Designing a minibinder against adenosylhomocysteine nucleosidase

The target is adenosylhomocysteine nucleosidase from Eubacteriales.

Target sequence: MKIGIIAAMQVEVRKLLDNMDIQSVKNHYGRDVHIANFNGLELFIGVCGIGKANAASFTQLLIDKYDPDLIINTGIAGSLQAGLGTLSLVIADELYQHDIPSRILASTYPGEGVSVFETDEELRDVLVKSVPEDVNLRVGPVASGDNFINSQKLKEEIVDKTAALACDMESAAIAQIAFGAEKRCLIIRSISDEADDNADEIYDNFEEAAANLSVEVLLQFLKNL

Starting binder: QSEGMSEEEREREAMRLFRELTEEDEDSPAYEALRAAFRAILDGMSPEYRAEAFREVRKGRREKRRAAYRKWRLRASSGSDFRARRRRRRRR

Modelled complex:
Amino acid sequence: MKIGIIAAMQVEVRKLLDNMDIQSVKNHYGRDVHIANFNGLELFIGVCGIGKANAASFTQLLIDKYDPDLIINTGIAGSLQAGLGTLSLVIADELYQHDIPSRILASTYPGEGVSVFETDEELRDVLVKSVPEDVNLRVGPVASGDNFINSQKLKEEIVDKTAALACDMESAAIAQIAFGAEKRCLIIRSISDEADDNADEIYDNFEEAAANLSVEVLLQFLKNL
Amino acid sequence: QSEGMSEEEREREAMRLFRELTEEDEDSPAYEALRAAFRAILDGMSPEYRAEAFREVRKGRREKRRAAYRKWRLRASSGSDFRARRRRRRRR
Repeated sequence: MKIGIIAAMQVEVRKLLDNMDIQSVKNHYGRDVHIANFNGLELFIGVCGIGKANAASFTQLLIDKYDPDLIINTGIAGSLQAGLGTLSLVIADELYQHDIPSRILASTYPGEGVSVFETDEELRDVLVKSVPEDVNLRVGPVASGDNFINSQKLKEEIVDKTAALACDMESAAIAQIAFGAEKRCLIIRSISDEADDNADEIYDNFEEAAANLSVEVLLQFLKNL
Repeated sequence: QSEGMSEEEREREAMRLFRELTEEDEDSPAYEALRAAFRAILDGMSPEYRAEAFREVRKGRREKRRAAYRKWRLRASSGSDFRARRRRRRRR
């Protein structure tokens, strides 16, 4: 099985790379792809950059260059729900873009009637079993947009539209590209902040710990495949 | 009016409003009224109960979306793949 693993920032992938025997590194348009074998899996690991455009272009690059069977996004997110505090874990089942009207997105590529992108249910069940018992885990929607959400008003607007558990800036773009290319997709997001008026301060304190939790879960998933 | 509603009535109304809200154009005059009504009902529900209830609405929407996409794919497969169907739309 060939697996593309995408993070937006180096901190979100650093611990993963430290646990890999990197066989080669290929550069494409200024972005590195680390190639490794792990547990009989061929892995293509890279940092896409922040935001939907960076995530989408890198996802398409991995598909075109390496033809992965599965695309995984690992990283951090803001919480949109009570009871999902920092260092909780969200495994996405549906991906929304909260900054594009759903009617518009459903009228064009990657398919009429499609404005919500789904992760792979069978592989998601394996991923859920790979989460430590003491982690506060939720499975549910994630909403992406090109803004860091740091106001209670914006948080509430996103929840009203999507009922999402968490928000980030890349997941829905990655899922959209994977859907259009008929690739399986998984999204792993640890909570780094609460997407409210205090999000910037909380994020600064929890970024690395949340990123490392996502990687820990991803490593266990790769072992359980 | 929400004061006189049972919890079950409140849940049914919340689910109805959520379905309408997600289908309403964000720019329409009706959107803000639906949003305000939805928030008012949610304030009367526990977070846990609300989360469970919304899972059923999402499940129904997922099946509806999958059926619509499957139907669209069948029309495309009669003479073209997914990409060919999108190219025809761009010409308009």

All structures and binding outcomes here are computed, and none has been measured.

1. Do L21M and D25E weaken the binder's interaction with the target? No, the predicted interaction is essentially unaffected. Both changes are conservative, keeping a hydrophobic side chain in helix 1 and an acid in the following loop. Neither version settles convincingly on the target, and the starting design remains the current lead.

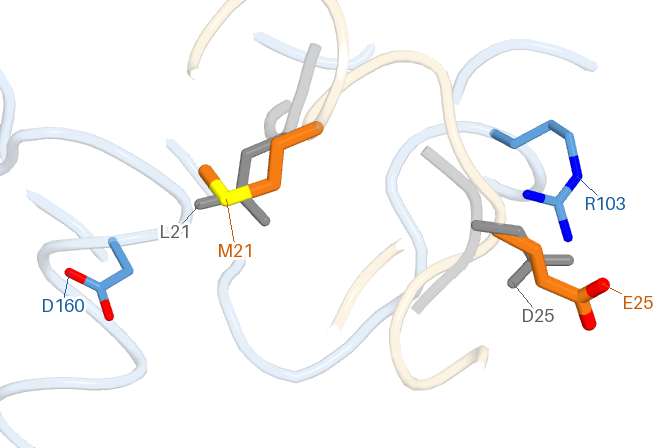
Binder changes L21M and D25E with target R103 and D160, showing old side chains in gray, new ones in orange and target residues in blue. Only one of the repeated predictions is pictured each time, with dashes for its possible hydrogen bonds; the text follows the consensus of the predictions, so the two can differ.

2. Would A53V help or hurt the interaction? Help, and by a lot, the prediction says. The binder now adopts a credible pose, although V53, in helix 3, has no lasting contact with the target. The larger side chain may steady the binder's own packing, but the contacts do not explain the gain. This variant becomes the current lead.

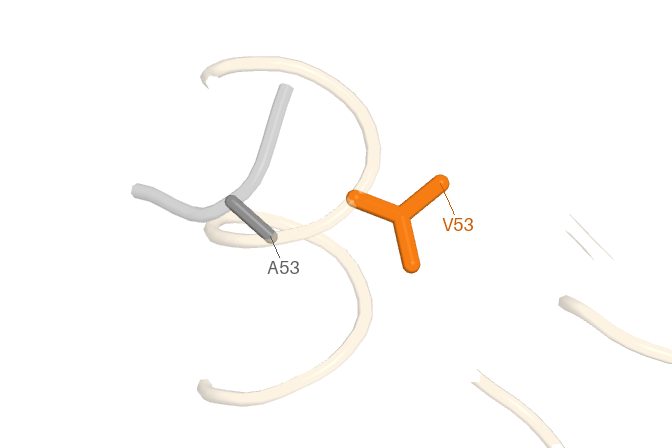
Binder change A53V, with no target residue near enough to draw.

3. Is W72R a good or a bad idea for binding? A bad idea; predicted binding drops. In helix 3, W72 lies against target P110, E112, V114, F179, G180 and E182. Arginine keeps the hydrogen bond to the P110 backbone but packs only against F179, and binder A68, Y69 and K71 also lose contacts. In this pose, a slender side chain seems a poor substitute for the broad ring. The change is dropped.

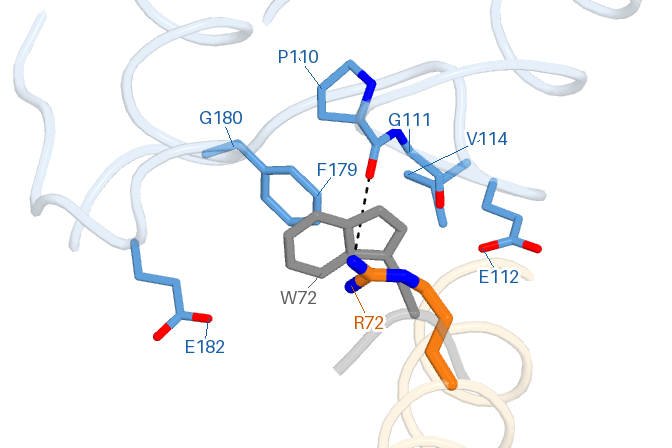
Binder change W72R with target P110, E112, V114, F179, G180 and E182.

4. Do R35K and L42H improve complementarity at the interface? No, modelled binding worsens greatly. Both sit in helix 2, where R35 rests against target E157 and forms a salt bridge with D160, which L42 only grazes. The variant has no reliable pose and is discarded. Lysine keeps the charge but lacks arginine's reach and flat, hydrogen-bonding tip, though the polar histidine could equally be responsible.

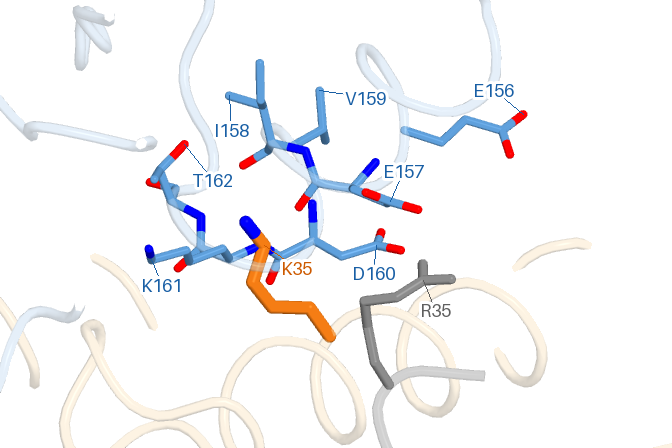
Binder change R35K, overlaid on the earlier pose, with target E156 through T162.

5. Does R39Y make this a better or a worse binder? A far worse one, as predicted. R39, a turn along helix 2 from R35, lies against target E156 and D160 and pairs with the charge of D160. With tyrosine there, the binder no longer docks convincingly. This lone change suggests that the acidic patch needs a positive partner here, so R39 stays.

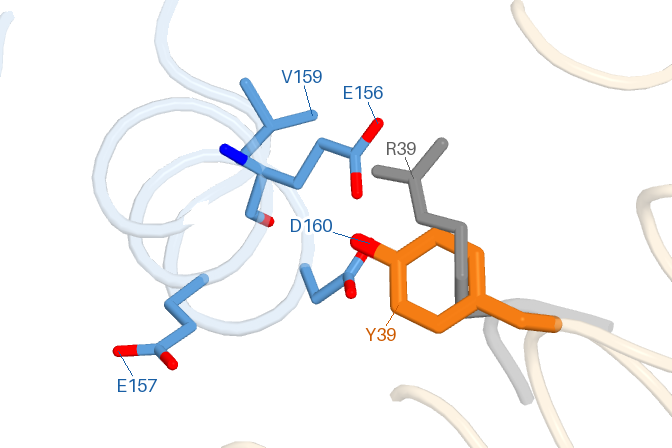
Binder change R39Y, overlaid on the earlier pose, with target E156, E157, V159 and D160.

6. Does the variant with R61N and R62H bind less or more avidly than the current lead? Much less avidly, by prediction. From helix 3, R61 hydrogen-bonds to the backbone of target K161 and T162, while the shorter asparagine holds on to nothing. Position 62 goes from brushing target E118 to hydrogen-bonding with it. Lost reach at 61 is the likelier cause, but the changes are not tested apart, and neither is kept.

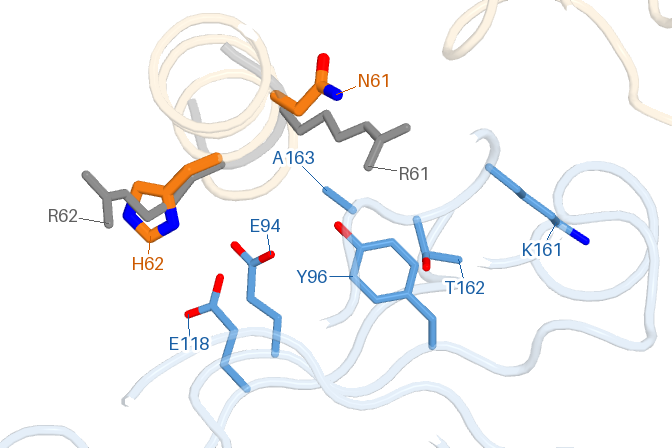
Binder changes R61N and R62H with target E94, Y96, E118, K161, T162 and A163.

7. Do R61Q and R75Q weaken the interaction? Yes, the computed interaction is far weaker, and the pose becomes uncertain. These changes remove two positive charges from helix 3: R61, with its backbone hydrogen bonds, and R75, which forms a salt bridge with target E112. Glutamine can donate hydrogen bonds, but it is shorter and neutral. Either change could be to blame, and both are discarded.

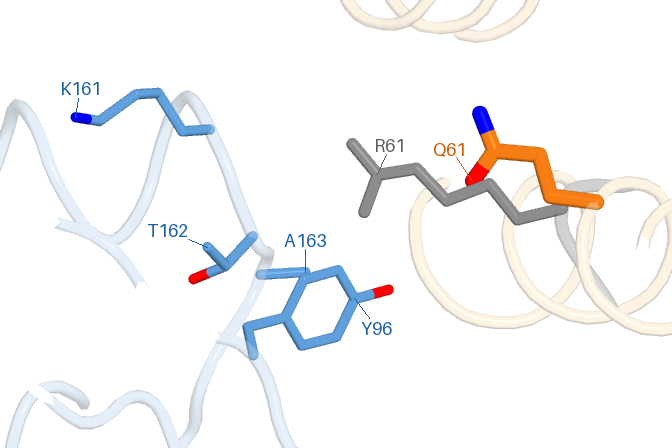
Binder change R61Q with target Y96, K161, T162 and A163.

8. Would R35W and R66Y help or hurt? They are predicted to hurt badly. R35 in helix 2 pairs with target D160, and R66 in helix 3 with target E118. Aromatic rings offer bulk but no charge for these acids, which may be why no dependable pose remains. Their separate effects are unknown, and the current lead stands.

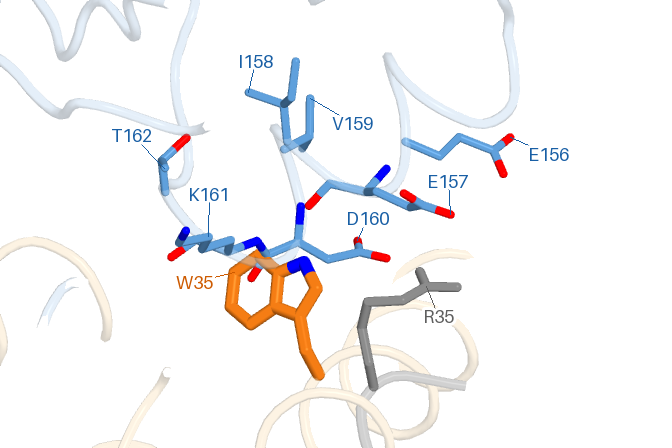
Binder change R35W, overlaid on the earlier pose, with target E156 through T162.

9. What about R58Q: good idea or bad? Bad; expected affinity falls. R58, in helix 3, forms salt bridges with target D93 and E94 and packs against P141 and A163. Glutamine keeps the A163 contact and hydrogen-bonds to target Y96 and the T162 backbone, but leaves both acids. Binder E26 also loses its salt bridge with target K161. The new bonds apparently do not cover these losses, so the change is dropped.

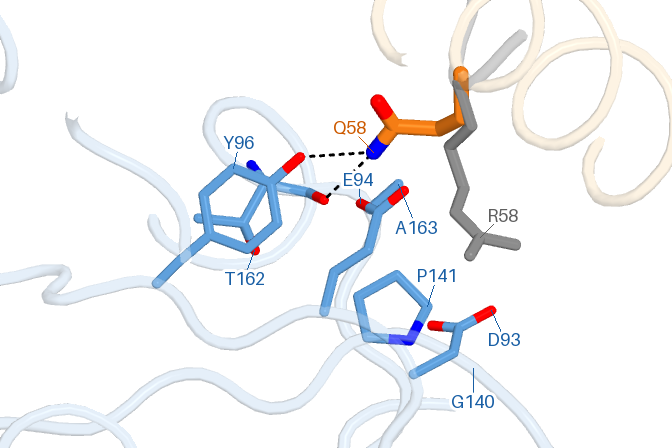
Binder change R58Q with target D93, E94, Y96, P141, T162 and A163.

10. Do R58H and R62K improve complementarity? Yes, predicted binding improves. H58 hydrogen-bonds to target D93 and nestles against D93, E94 and P141. K62 supplies a salt bridge to D93, despite lying near the target's positive R124, whereas R62 merely skimmed E118. The pose shifts, bringing binder F54 against target Q81 and binder R66 into a salt bridge with target E121. Unlike R58Q, this pair keeps the acids engaged, perhaps by sharing the job. Both changes enter the current lead, with neither earning the credit alone.

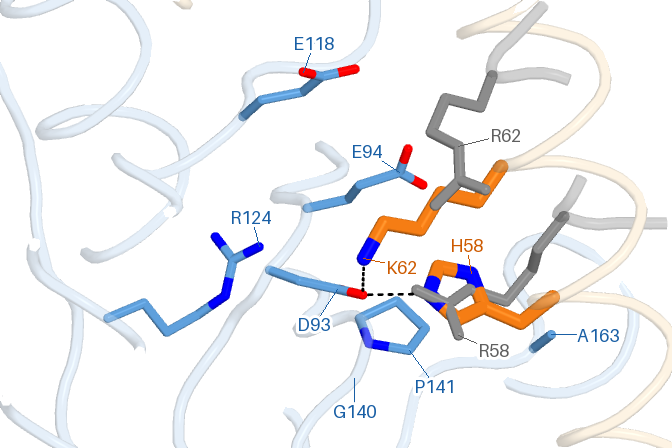
Binder changes R58H and R62K with target D93, E94, E118, R124 and P141.

11. Do F18H and W72R make a better or a worse binder? A better one, according to the prediction. In helix 1, F18 packs against target A163, while H18 hydrogen-bonds to the backbone of target D160. Binder V57 takes up contact with A163, and binder R61 regains a bond to the K161 backbone that was lost in trial 10. Since the pose shifted, position 72 has no lasting target contact with either side chain, so arginine no longer forfeits the packing it did in trial 3. H18 is the more plausible source of the gain, though it is not isolated. Both changes carry forward.

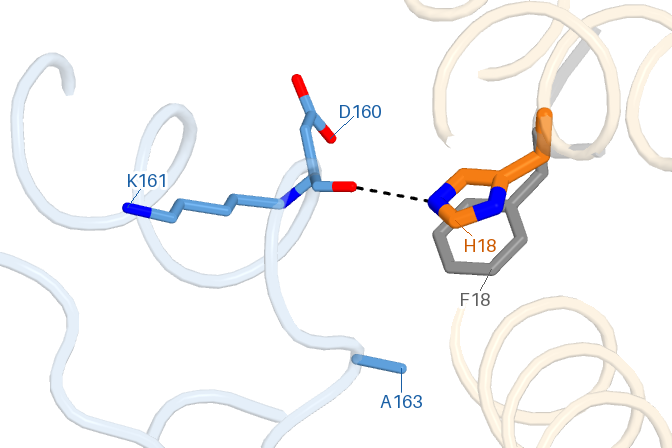
Binder change F18H with target D160, K161 and A163.

12. Does the variant with E26R and R86Y bind less or more avidly than the current lead? Far less avidly, the model suggests. Loop residue E26 hydrogen-bonds to the side chain and backbone of target S102 and forms a salt bridge with target K161. Arginine loses these and sets a positive charge beside that lysine. Position 86, in helix 4, stays out of steady contact either way, so the charge reversal is the likely cause. Neither change is kept.

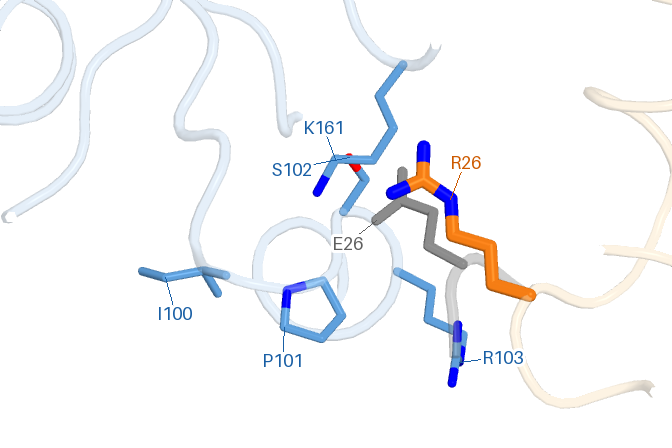
Binder change E26R with target I100, P101, S102, R103 and K161.

13. Do R35T and F54Y weaken the interaction? Yes, the predicted weakening is large. Threonine gives up R35's hold on target E157 and D160. In helix 3, Y54 keeps F54's packing against target Q81, V159 and A163, and trades packing on D160 for a hydrogen bond. Binder H18 loses its bond to the D160 backbone, and binder D25 lets go of target R103. Every variant lacking R35 fares poorly, but each has a second change, so tyrosine may share the blame. Both are dropped.

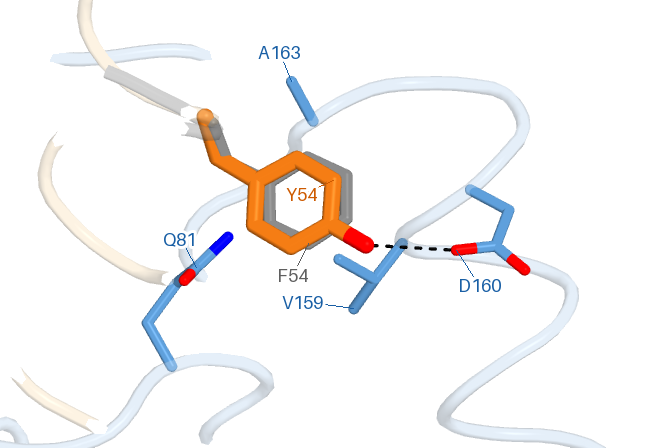
Binder change F54Y with target Q81, V159, D160 and A163.

14. Would A51Y and K62E help or hurt? Hurt, in the computed comparison. In helix 3, tyrosine turns A51's faint touch on target Q81 and A82 into packing against Q81 and R138. Glutamate at 62, however, replaces the salt bridge to target D93 with a like-charge encounter. That repulsion probably outweighs any benefit from the ring, and the current lead is unchanged.

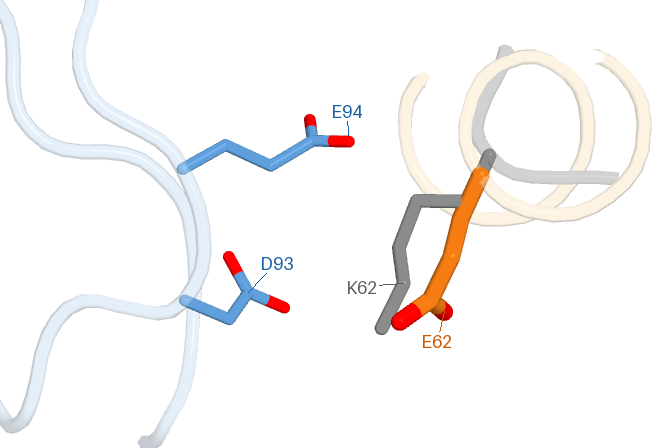
Binder change K62E with target D93 and E94.

15. Is Y31L a good or a bad idea? A bad idea; modelled affinity drops sharply. Y31, in helix 2, only just reaches target K161, and leucine loses even that. So small a contact hardly explains the result, but binder H18, D25 and E26 also lose contacts with target D160, R103 and K161, respectively. The tyrosine may therefore help position its neighbors, and it stays.

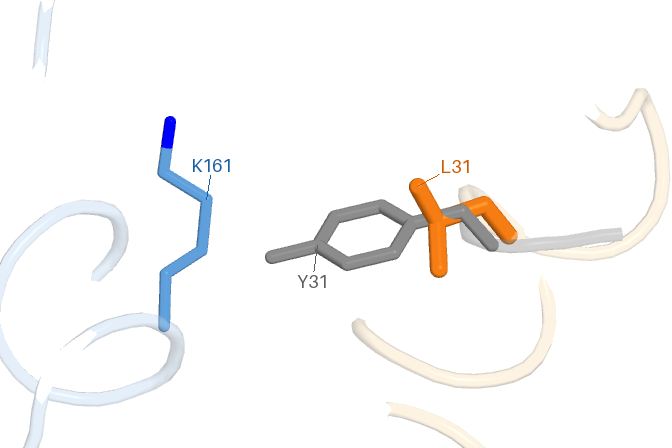
Binder change Y31L with target K161.

16. Do R39N and F54N improve complementarity? No, predicted binding is much worse, and the binder loses its well-defined pose. Asparagine at 39 removes the charge that pairs with target D160, echoing trial 5. At 54 it puts a small polar group in place of a ring covering target Q81, V159, D160 and A163. Either loss could matter, and neither change is kept.

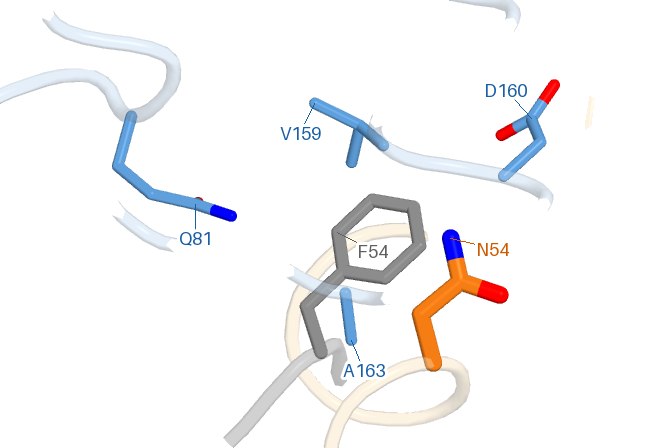
Binder change F54N with target Q81, V159, D160 and A163.

The best design overall comes from trial 11 and carries F18H, A53V, R58H, R62K and W72R. It has a confidently modelled interface and is predicted to bind far better than the start.

Final binder: QSEGMSEEEREREAMRLHRELTEEDEDSPAYEALRAAFRAILDGMSPEYRAEVFREVHKGRKEKRRAAYRKRRLRASSGSDFRARRRRRRRR

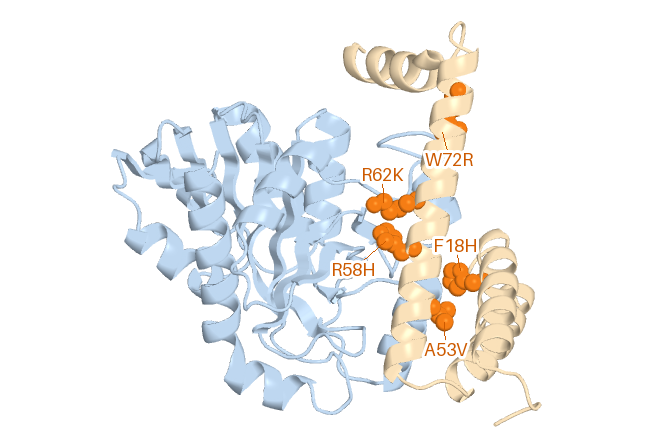
The whole final complex, with the target in pale blue, the binder in pale orange and side chains that differ from the start as orange spheres.

The predictions favor a binder that meets this target's acidic patches with positive side chains. Binder R35 and R39 pair with target D160, while binder K62, R65 and R66 pair with target D93, E94 and E121, respectively. Acids suit the binder's loop, where D25 and D27 meet target R103 and E26 meets target S102 and K161.

They also favor a long hydrogen-bond donor at binder position 61 for the backbone of target K161 and T162, and histidines at 18 and 58, though each histidine was tested only alongside another change. Binder F54 provides aromatic packing near target V159 and A163. Binder V53 and Y31 are worth keeping despite little direct contact.

The models argue against removing the arginines at binder positions 35, 39 and 61, placing glutamine at 58, or reversing the charge at 26 or 62. As position 72 suggests, a change is best judged in the pose the binder currently holds.